User: A pocket lined with aromatic and aliphatic side chains, with charged residues and a glycine-containing loop at its rim, presents a nanobody with both greasy and polar surfaces. How does a binder match them? The target is a peptidyl-prolyl cis-trans isomerase.

Target: MPSGVVVQTLTKGTGPSPKASDSVKVHYRGTLTDGKEFDSSYKRGQPISFPLNRVIPCWTEGVQKMQVGGKAKLTCPAATAYGANGVPGTIPPNATLNFEVELLGIGG

Starting nanobody: QVQLQESGGGLVQAGGSLRLSCKASGITVSEYAMTWYRQAPGKERELVALITTVGSTRTVDSVKGRFTISRDNVQNTVYLEMNNLKPEDTAVYYCNARNLIMNVQYWGQGTQVTVSS

Here is the predicted structure of the unmutated complex.
């Protein structure tokens, strides 16, 4: 992708792909390049919904490539995530991030 | 609307303890990285402690071993347990909530902590 976002399909879904205007219901896990987990819906035990046009650009672009029922690994260059600023205490400056995303549904 | 309401501040003698609370409405705290900041007069706001969405915690060195952050998902509340307080801990303490995926954040109004020597 021109942004440098990489979408690696882990499980191909059988359902539709979301559009940027959709909300998506997901399970996800986010890790730094060293494997340190910084965010996870799995550890909370509940899936979560996000409006796809109001998330970090990596997700807006990458999740549209998925199909409902599928799972993918998203590699997010810093420019598509938290940039040079990072997130204090959580995401270092200029960090590339990995997300494993399971797309459970569209809507909401 | 999202609202973060801090409470539990006050005047305490050095060596004393306080527990700050940050009660949230309009968000679910477990979906947010929750952070306590503080700002002393004439100083910049500084991070004090955080709890990630995965439950990992971090405190800055100046308060390590004295302050503990925790989260109660049922009450939708984050706490800062402050022990062995020192005059240099005197500041306004702010609760911050940040959703990493949406990259949005919210601030509380702050609660004053004053530690007398």
């Amino acid at each position: 992708m021109p942004s440098g976002v990489v979408v690696q399909t882990l499980t191909k879904g059988t359902g539709p792909s979301p559009k940027a205007s959709d909300s998506v219901k997901v399970h996800y896990r986010g890790t730094l390049t060293d494997g340190k987990e910084f965010d996870s819906s799995y550890k909370r035990g509940q899936p979560i919904s996000f409006p796809l046009n109001r998330v970090i650009p990596c997700w807006t672009e990458g999740v549209q490539k998925m199909q409902v029922g599928g799972k993918a690994k998203l590699t997010c260059p810093a420019a598509t995530a938290y940039g040079a600023n990072g997130v204090p205490g959580t995401i270092p400056p200029n960090a590339t991030l990995n997300f494993e995303v399971e797309l459970l549904g569209i809507g909401g | 609307q999202v609202q973060l309401q801090e409470s539990g501040g006050g005047l305490v003698q050095a060596g004393g303890s306080l527990r700050l609370s940050c009660k949230a409405s309009g968000i679910t705290v477990s979906e947010y990285a929750m952070t306590w900041y503080r700002q002393a007069p004439g100083k910049e706001r500084e991070l004090v402690a955080l709890i990630t969405t995965v439950g990992s915690t971090r405190t800055v060195d100046s308060v390590k071993g004295r302050f503990t952050i925790s989260r109660d998902n049922v009450q939708n509340t984050v706490y800062l347990e402050m022990n062995n307080l020192k005059p240099e801990d005197t500041a306004v303490y702010y609760c911050n909530a940040r959703n990493l995926i949406m990259n949005v954040q919210y601030w509380g109004q702050g609660t004053q902590v004053t530690v007398s020597s």

Reply: The structures and outcomes here are all predictions, with no measured affinities behind them. Numbering is sequential along each chain, not an antibody scheme.

Initially, the binder's CDR3 places I101 among target Y28, F50, V55, W59 and F99, with a hydrogen bond between its backbone and that of target I56. Binder L100 lies against target F38, D39 and V87, while its backbone bonds to target Y82. Each candidate makes substitutions in the template, the best binder so far.

User: Do E to T at position 31 and N to I at position 103 reduce the binder's affinity?

Reply: Yes, they reduce predicted affinity, so the template stays. In CDR1, T31 keeps the contact with target I48 and adds R44. In CDR3, I103 trades target Y82 for R54, V55 and I56, including a backbone hydrogen bond with R54. Binder L100, however, loses target D39. The added contacts apparently do not repay the losses.

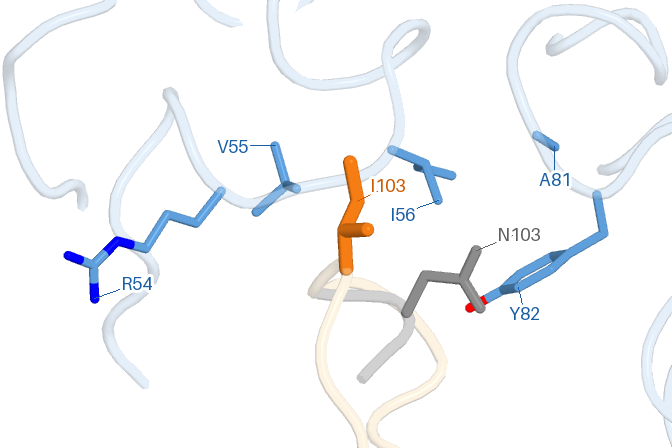
N to I at position 103, with the old side chain gray, the new one orange, and target residues including R54, V55, I56 and Y82 blue. Each close-up shows one of several predicted models, with close polar atoms joined by dashes; only those that persist from model to model count as bonds in the text.

User: Are R to H at position 98, N to H at position 99 and M to L at position 102 harmful or helpful to the complex?

Reply: Helpful, by prediction, and this candidate becomes the template. H99 rests against target F50, which N99 only grazed. H98 retains target V87, while L102 keeps target F50 and gives up P51. A ring against F50 may explain the gain, but these CDR3 substitutions are not separated.

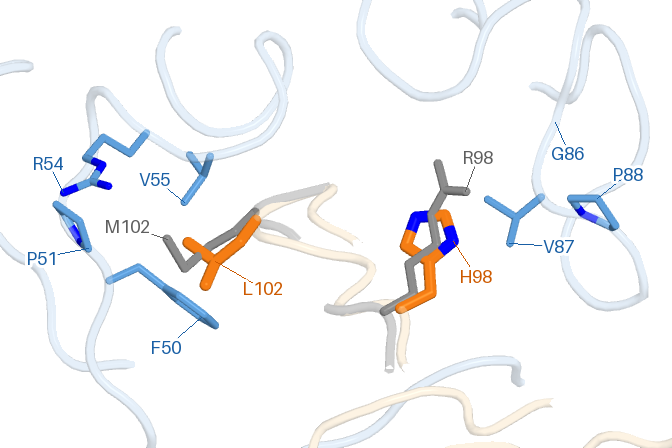
M to L at position 102 and R to H at position 98, with target F50, P51 and V87.

User: Would you expect L to V at position 100 and L to D at position 102 to help engagement?

Reply: No, they should hinder it severely, and neither is kept. The leucines covered target F38, D39, V87 and F50, whereas this candidate cannot be placed reliably. Shortening one hydrophobic side chain and putting a charge beside F50 could both be costly.

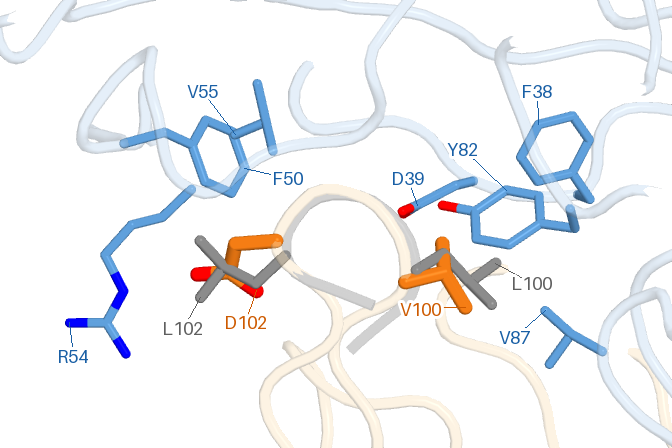
L to V at position 100 and L to D at position 102, with target F38, F50 and V87.

User: True or false: with S to N at position 30, the binder no longer binds as well as the template.

Reply: False; it is predicted to bind about as well, and S30 stays. Asparagine turns a glancing CDR1 contact with target R44 into a fuller one, without evident benefit.

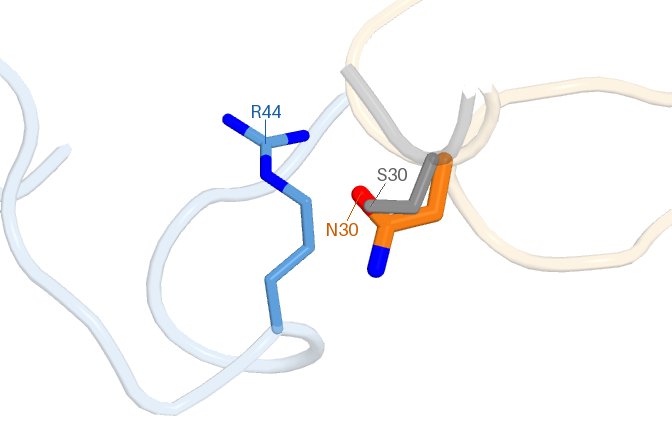
S to N at position 30, with target R44.

User: Does L to M at position 102 reduce affinity?

Reply: No, computed affinity is essentially unchanged, so L102 remains. Both side chains lie against target F50, which seems to accept either hydrophobic partner.

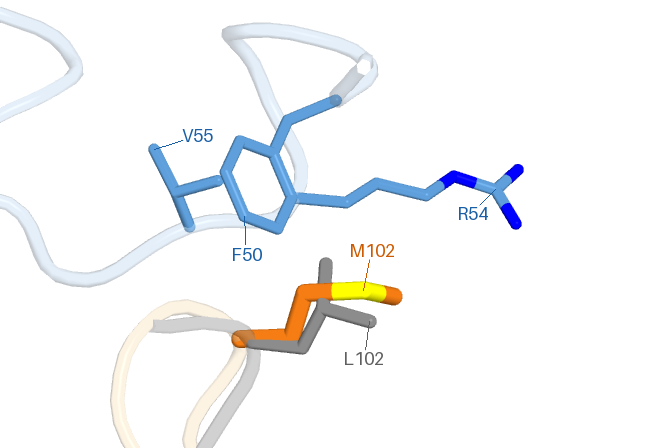
L to M at position 102, with target F50, R54 and V55.

User: Are L to M at position 100 and I to Y at position 101 harmful or helpful?

Reply: Very harmful in the prediction, and the pair is dropped. M100 adds packing against target Y82 and I91. Y101 keeps the backbone bond but exchanges target F99 for I48. Meanwhile binder E31 loses target I48, and binder H99 and L102 both lose target F50. The bulky tyrosine may displace its neighbours, though this candidate cannot assign blame.

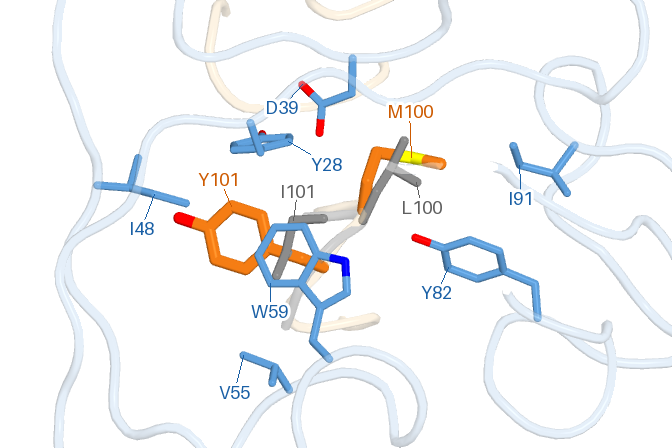
I to Y at position 101 and L to M at position 100, with target Y28, I48, W59 and I91.

User: Would you expect R to K at position 58 and I to K at position 101 to help?

Reply: No, they should greatly hinder engagement, and the template stands. No dependable bound arrangement emerges. R58 in CDR2 only brushed target G89, whereas I101 filled the aromatic pocket, so burying lysine's charge is the likelier problem.

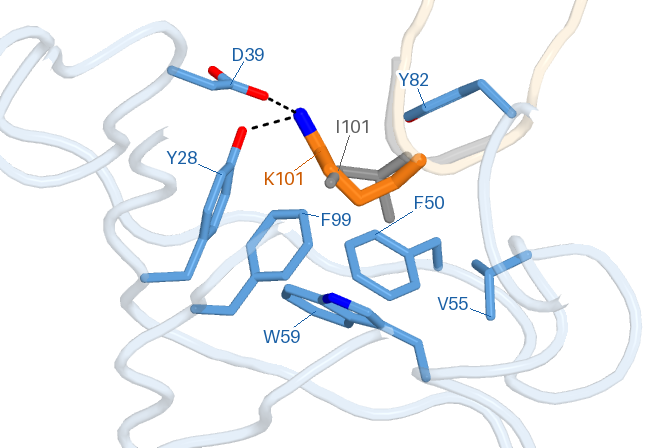
I to K at position 101, with target Y28, F50, W59 and F99.

User: True or false: with L to I at position 100, the binder no longer binds as well.

Reply: True; predicted binding is far weaker, so the substitution is discarded. Isoleucine keeps target F38, V87 and the bond to Y82, and packs against Y82, but loses D39. Because the two residues are isomers, shape is the probable cause: branching next to the backbone may fit poorly, as it may for valine.

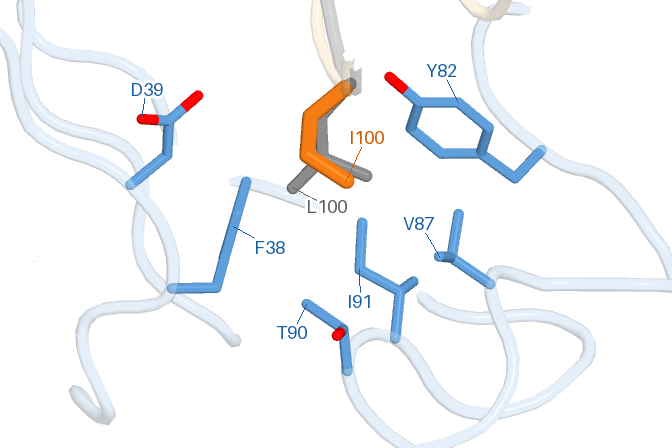
L to I at position 100, with target F38, D39, Y82 and V87.

User: Do T to N at position 52 and L to M at position 100 reduce affinity?

Reply: No, they raise predicted affinity, and both enter the template. M100 preserves leucine's contacts and adds packing against target Y82, T90 and I91. In CDR2, N52 only skims the target, as threonine did. Binder T53 gains a hydrogen bond to the backbone of target S40, and binder N103 reaches target I56.

Methionine's flexible, unbranched chain plausibly suits this surface, although N52 may contribute. This also points toward tyrosine as the trouble in the earlier pair containing M100.

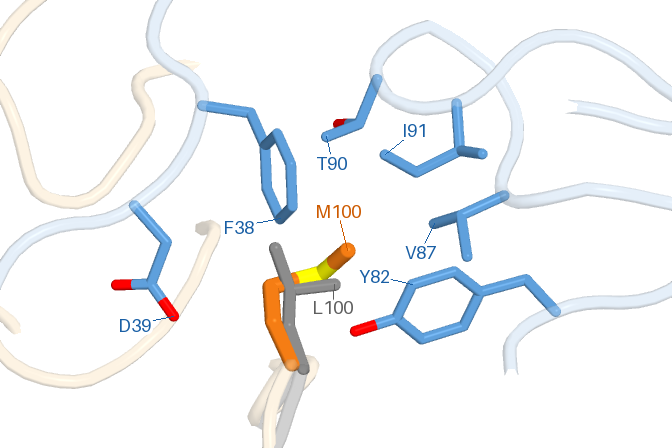
L to M at position 100, with target F38, Y82, T90 and I91.

User: Are V to P at position 54, I to V at position 101 and N to Y at position 103 harmful or helpful?

Reply: Strongly harmful, as modelled, and none is retained. In CDR2, P54 keeps target D39 and gains F38 but loses E37, S40 and K43. V101 touches the same pocket residues with less bulk, and Y103 adds a backbone bond with target R54.

Binder H98 and H99 gain contacts with target Y82 as M100 stops packing against it. Hydrogen bonds from binder S30 to target R44 and binder T53 to target S40 disappear. A disturbed rim and an underfilled pocket could each matter.

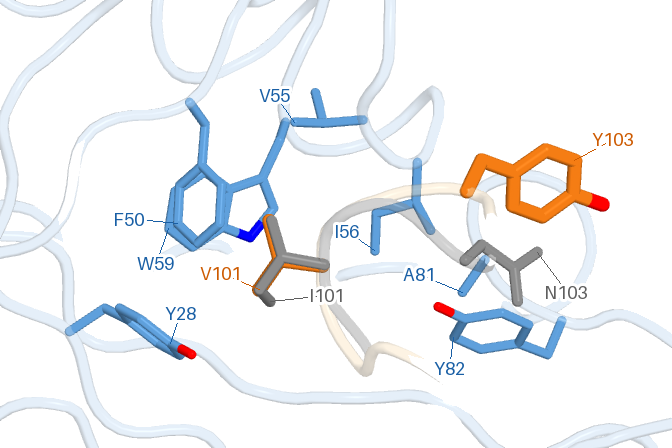
I to V at position 101 and N to Y at position 103, with target Y28, I56, W59 and Y82.

User: Would you expect L to F at position 50 and H to Y at position 98 to help?

Reply: No, they should hinder engagement, so the template is unchanged. The larger side chains find no new partners: binder F50 still meets target G89, and binder Y98 target V87. The same two bonds to target R44 and S40 are lost, suggesting that the added bulk shifts the binder.

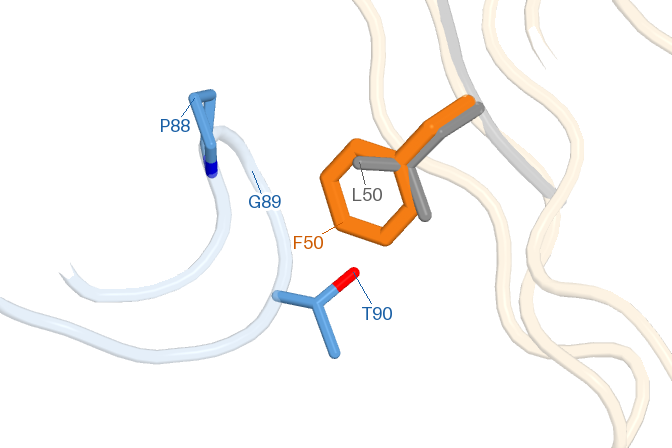
L to F at position 50, with target P88, G89 and T90.

User: True or false: with S to D at position 30, the binder no longer binds as well.

Reply: False; modelled binding is about equal, and serine is retained. D30 keeps the backbone bond to target R44 and also packs against it. Even an opposite charge brings no clear gain, perhaps because water competes at the rim.

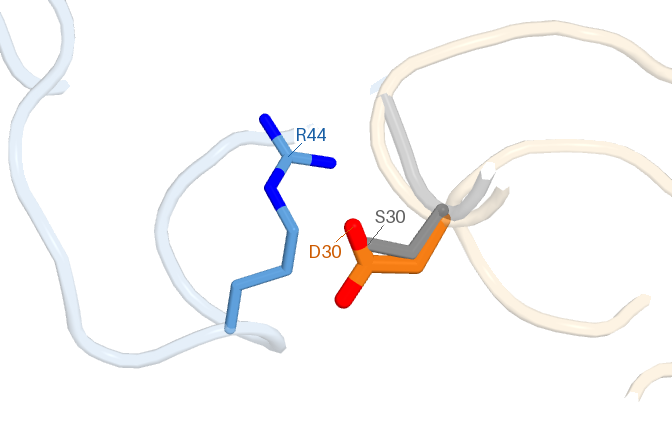
S to D at position 30, with target R44.

User: Does A to L at position 33 reduce affinity?

Reply: No, it raises computed affinity, and L33 joins the template. Alanine had no consistent partner, while leucine extends from CDR1 to target T90. Binder M100 gives up T90 in exchange. This lone substitution earns the credit, probably by filling space beside the target loop.

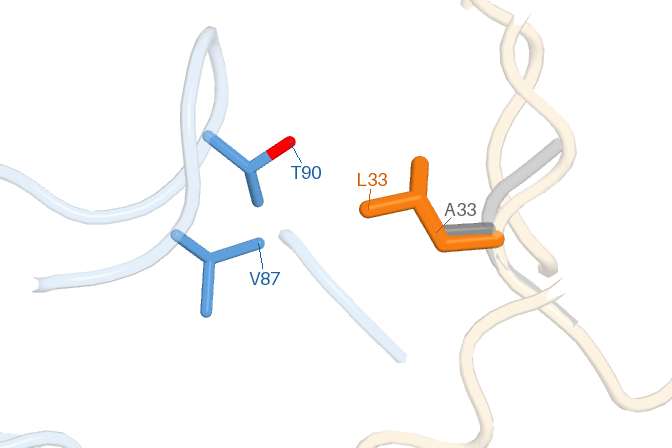
A to L at position 33, with target V87 and T90.

User: Is N to Y at position 52 harmful or helpful?

Reply: Predicted to be very harmful, so N52 stays. Asparagine hardly touched target E37 and F38. Tyrosine bonds to the backbone of target G89 and lies against T90, while binder T53 gains a bond to target R44. However, binder L33 loses T90, and binder S30 and E31 lose R44. The ring seems to compete with L33 and unseat CDR1.

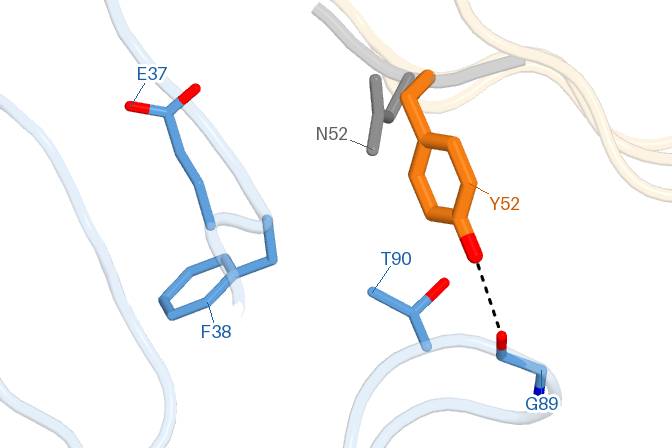
N to Y at position 52, with target E37, F38, G89 and T90.

User: Would you expect T to H at position 53 and M to R at position 100 to help?

Reply: No, engagement should suffer greatly, and both are rejected. The candidate has no trustworthy placement, so the explanation rests on the old contacts. Histidine may disrupt threonine's bonds to target D39 and S40, while arginine brings charge among target F38, V87 and I91.

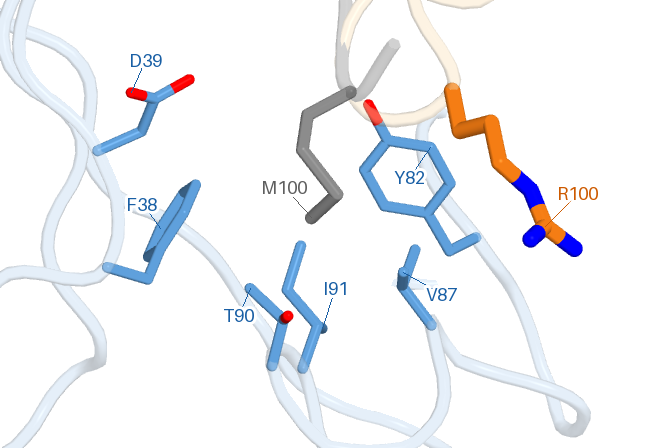
M to R at position 100, with target F38, D39, V87 and I91.

User: True or false: with L to Y at position 102, the binder no longer binds as well.

Reply: False; expected binding is much the same, and the template keeps leucine. Tyrosine retains target F50 and adds P51, R54 and V55. The contacts do not explain why that broader coverage yields nothing.

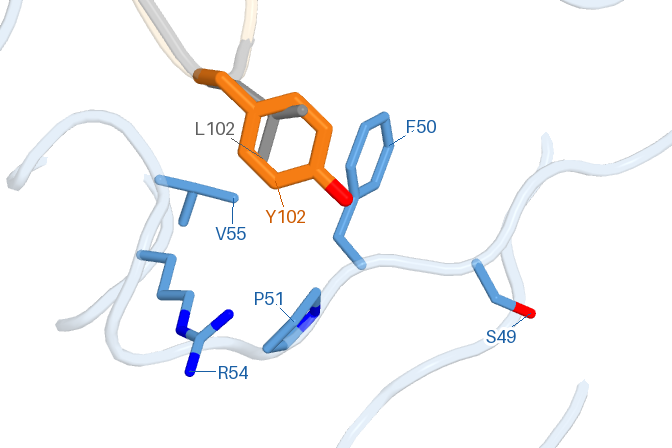
L to Y at position 102, with target F50, P51, R54 and V55.

User: Which design is best overall?

Reply: The one carrying A to L at position 33, T to N at 52, R to H at 98, N to H at 99, L to M at 100 and M to L at 102. It is predicted to bind far better than the start, with a confidently modelled interface.

Final nanobody: QVQLQESGGGLVQAGGSLRLSCKASGITVSEYLMTWYRQAPGKERELVALINTVGSTRTVDSVKGRFTISRDNVQNTVYLEMNNLKPEDTAVYYCNAHHMILNVQYWGQGTQVTVSS

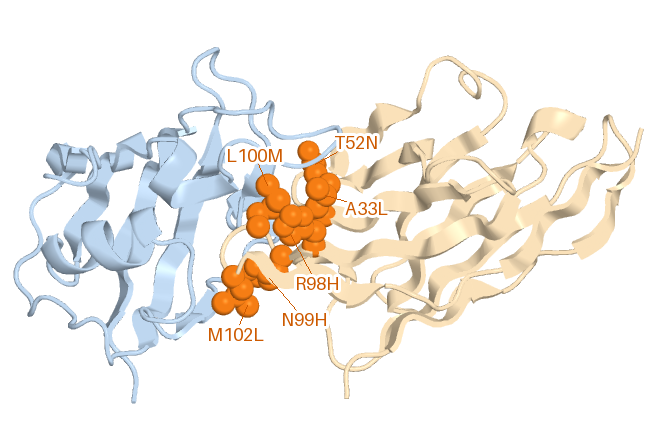
The whole final complex, with the target pale blue, the binder pale orange and side chains that differ from the start as orange spheres.

User: What does this target want from a binder?

Reply: The predictions favor a hydrophobic CDR3 tip, with isoleucine at 101 in the aromatic pocket and methionine at 100 beside it, their backbones bonded to target I56 and Y82. Binder position 102 accepts leucine, methionine or tyrosine against target F50, alongside binder H99. At the rim, they favor leucine at 33 against target T90, a compact residue at 52, and threonine at 53 bonding to target D39 and S40. Binder position 30 tolerates several small polar residues.

They disfavor isoleucine at 100 and tyrosine at 52. On the less direct evidence of combined substitutions, they also argue against charge at 100 through 102, valine at 100, a larger or smaller residue at 101, and extra bulk at 50 and 98. New contacts are best avoided when they cost the existing pocket fit or rim hydrogen bonds.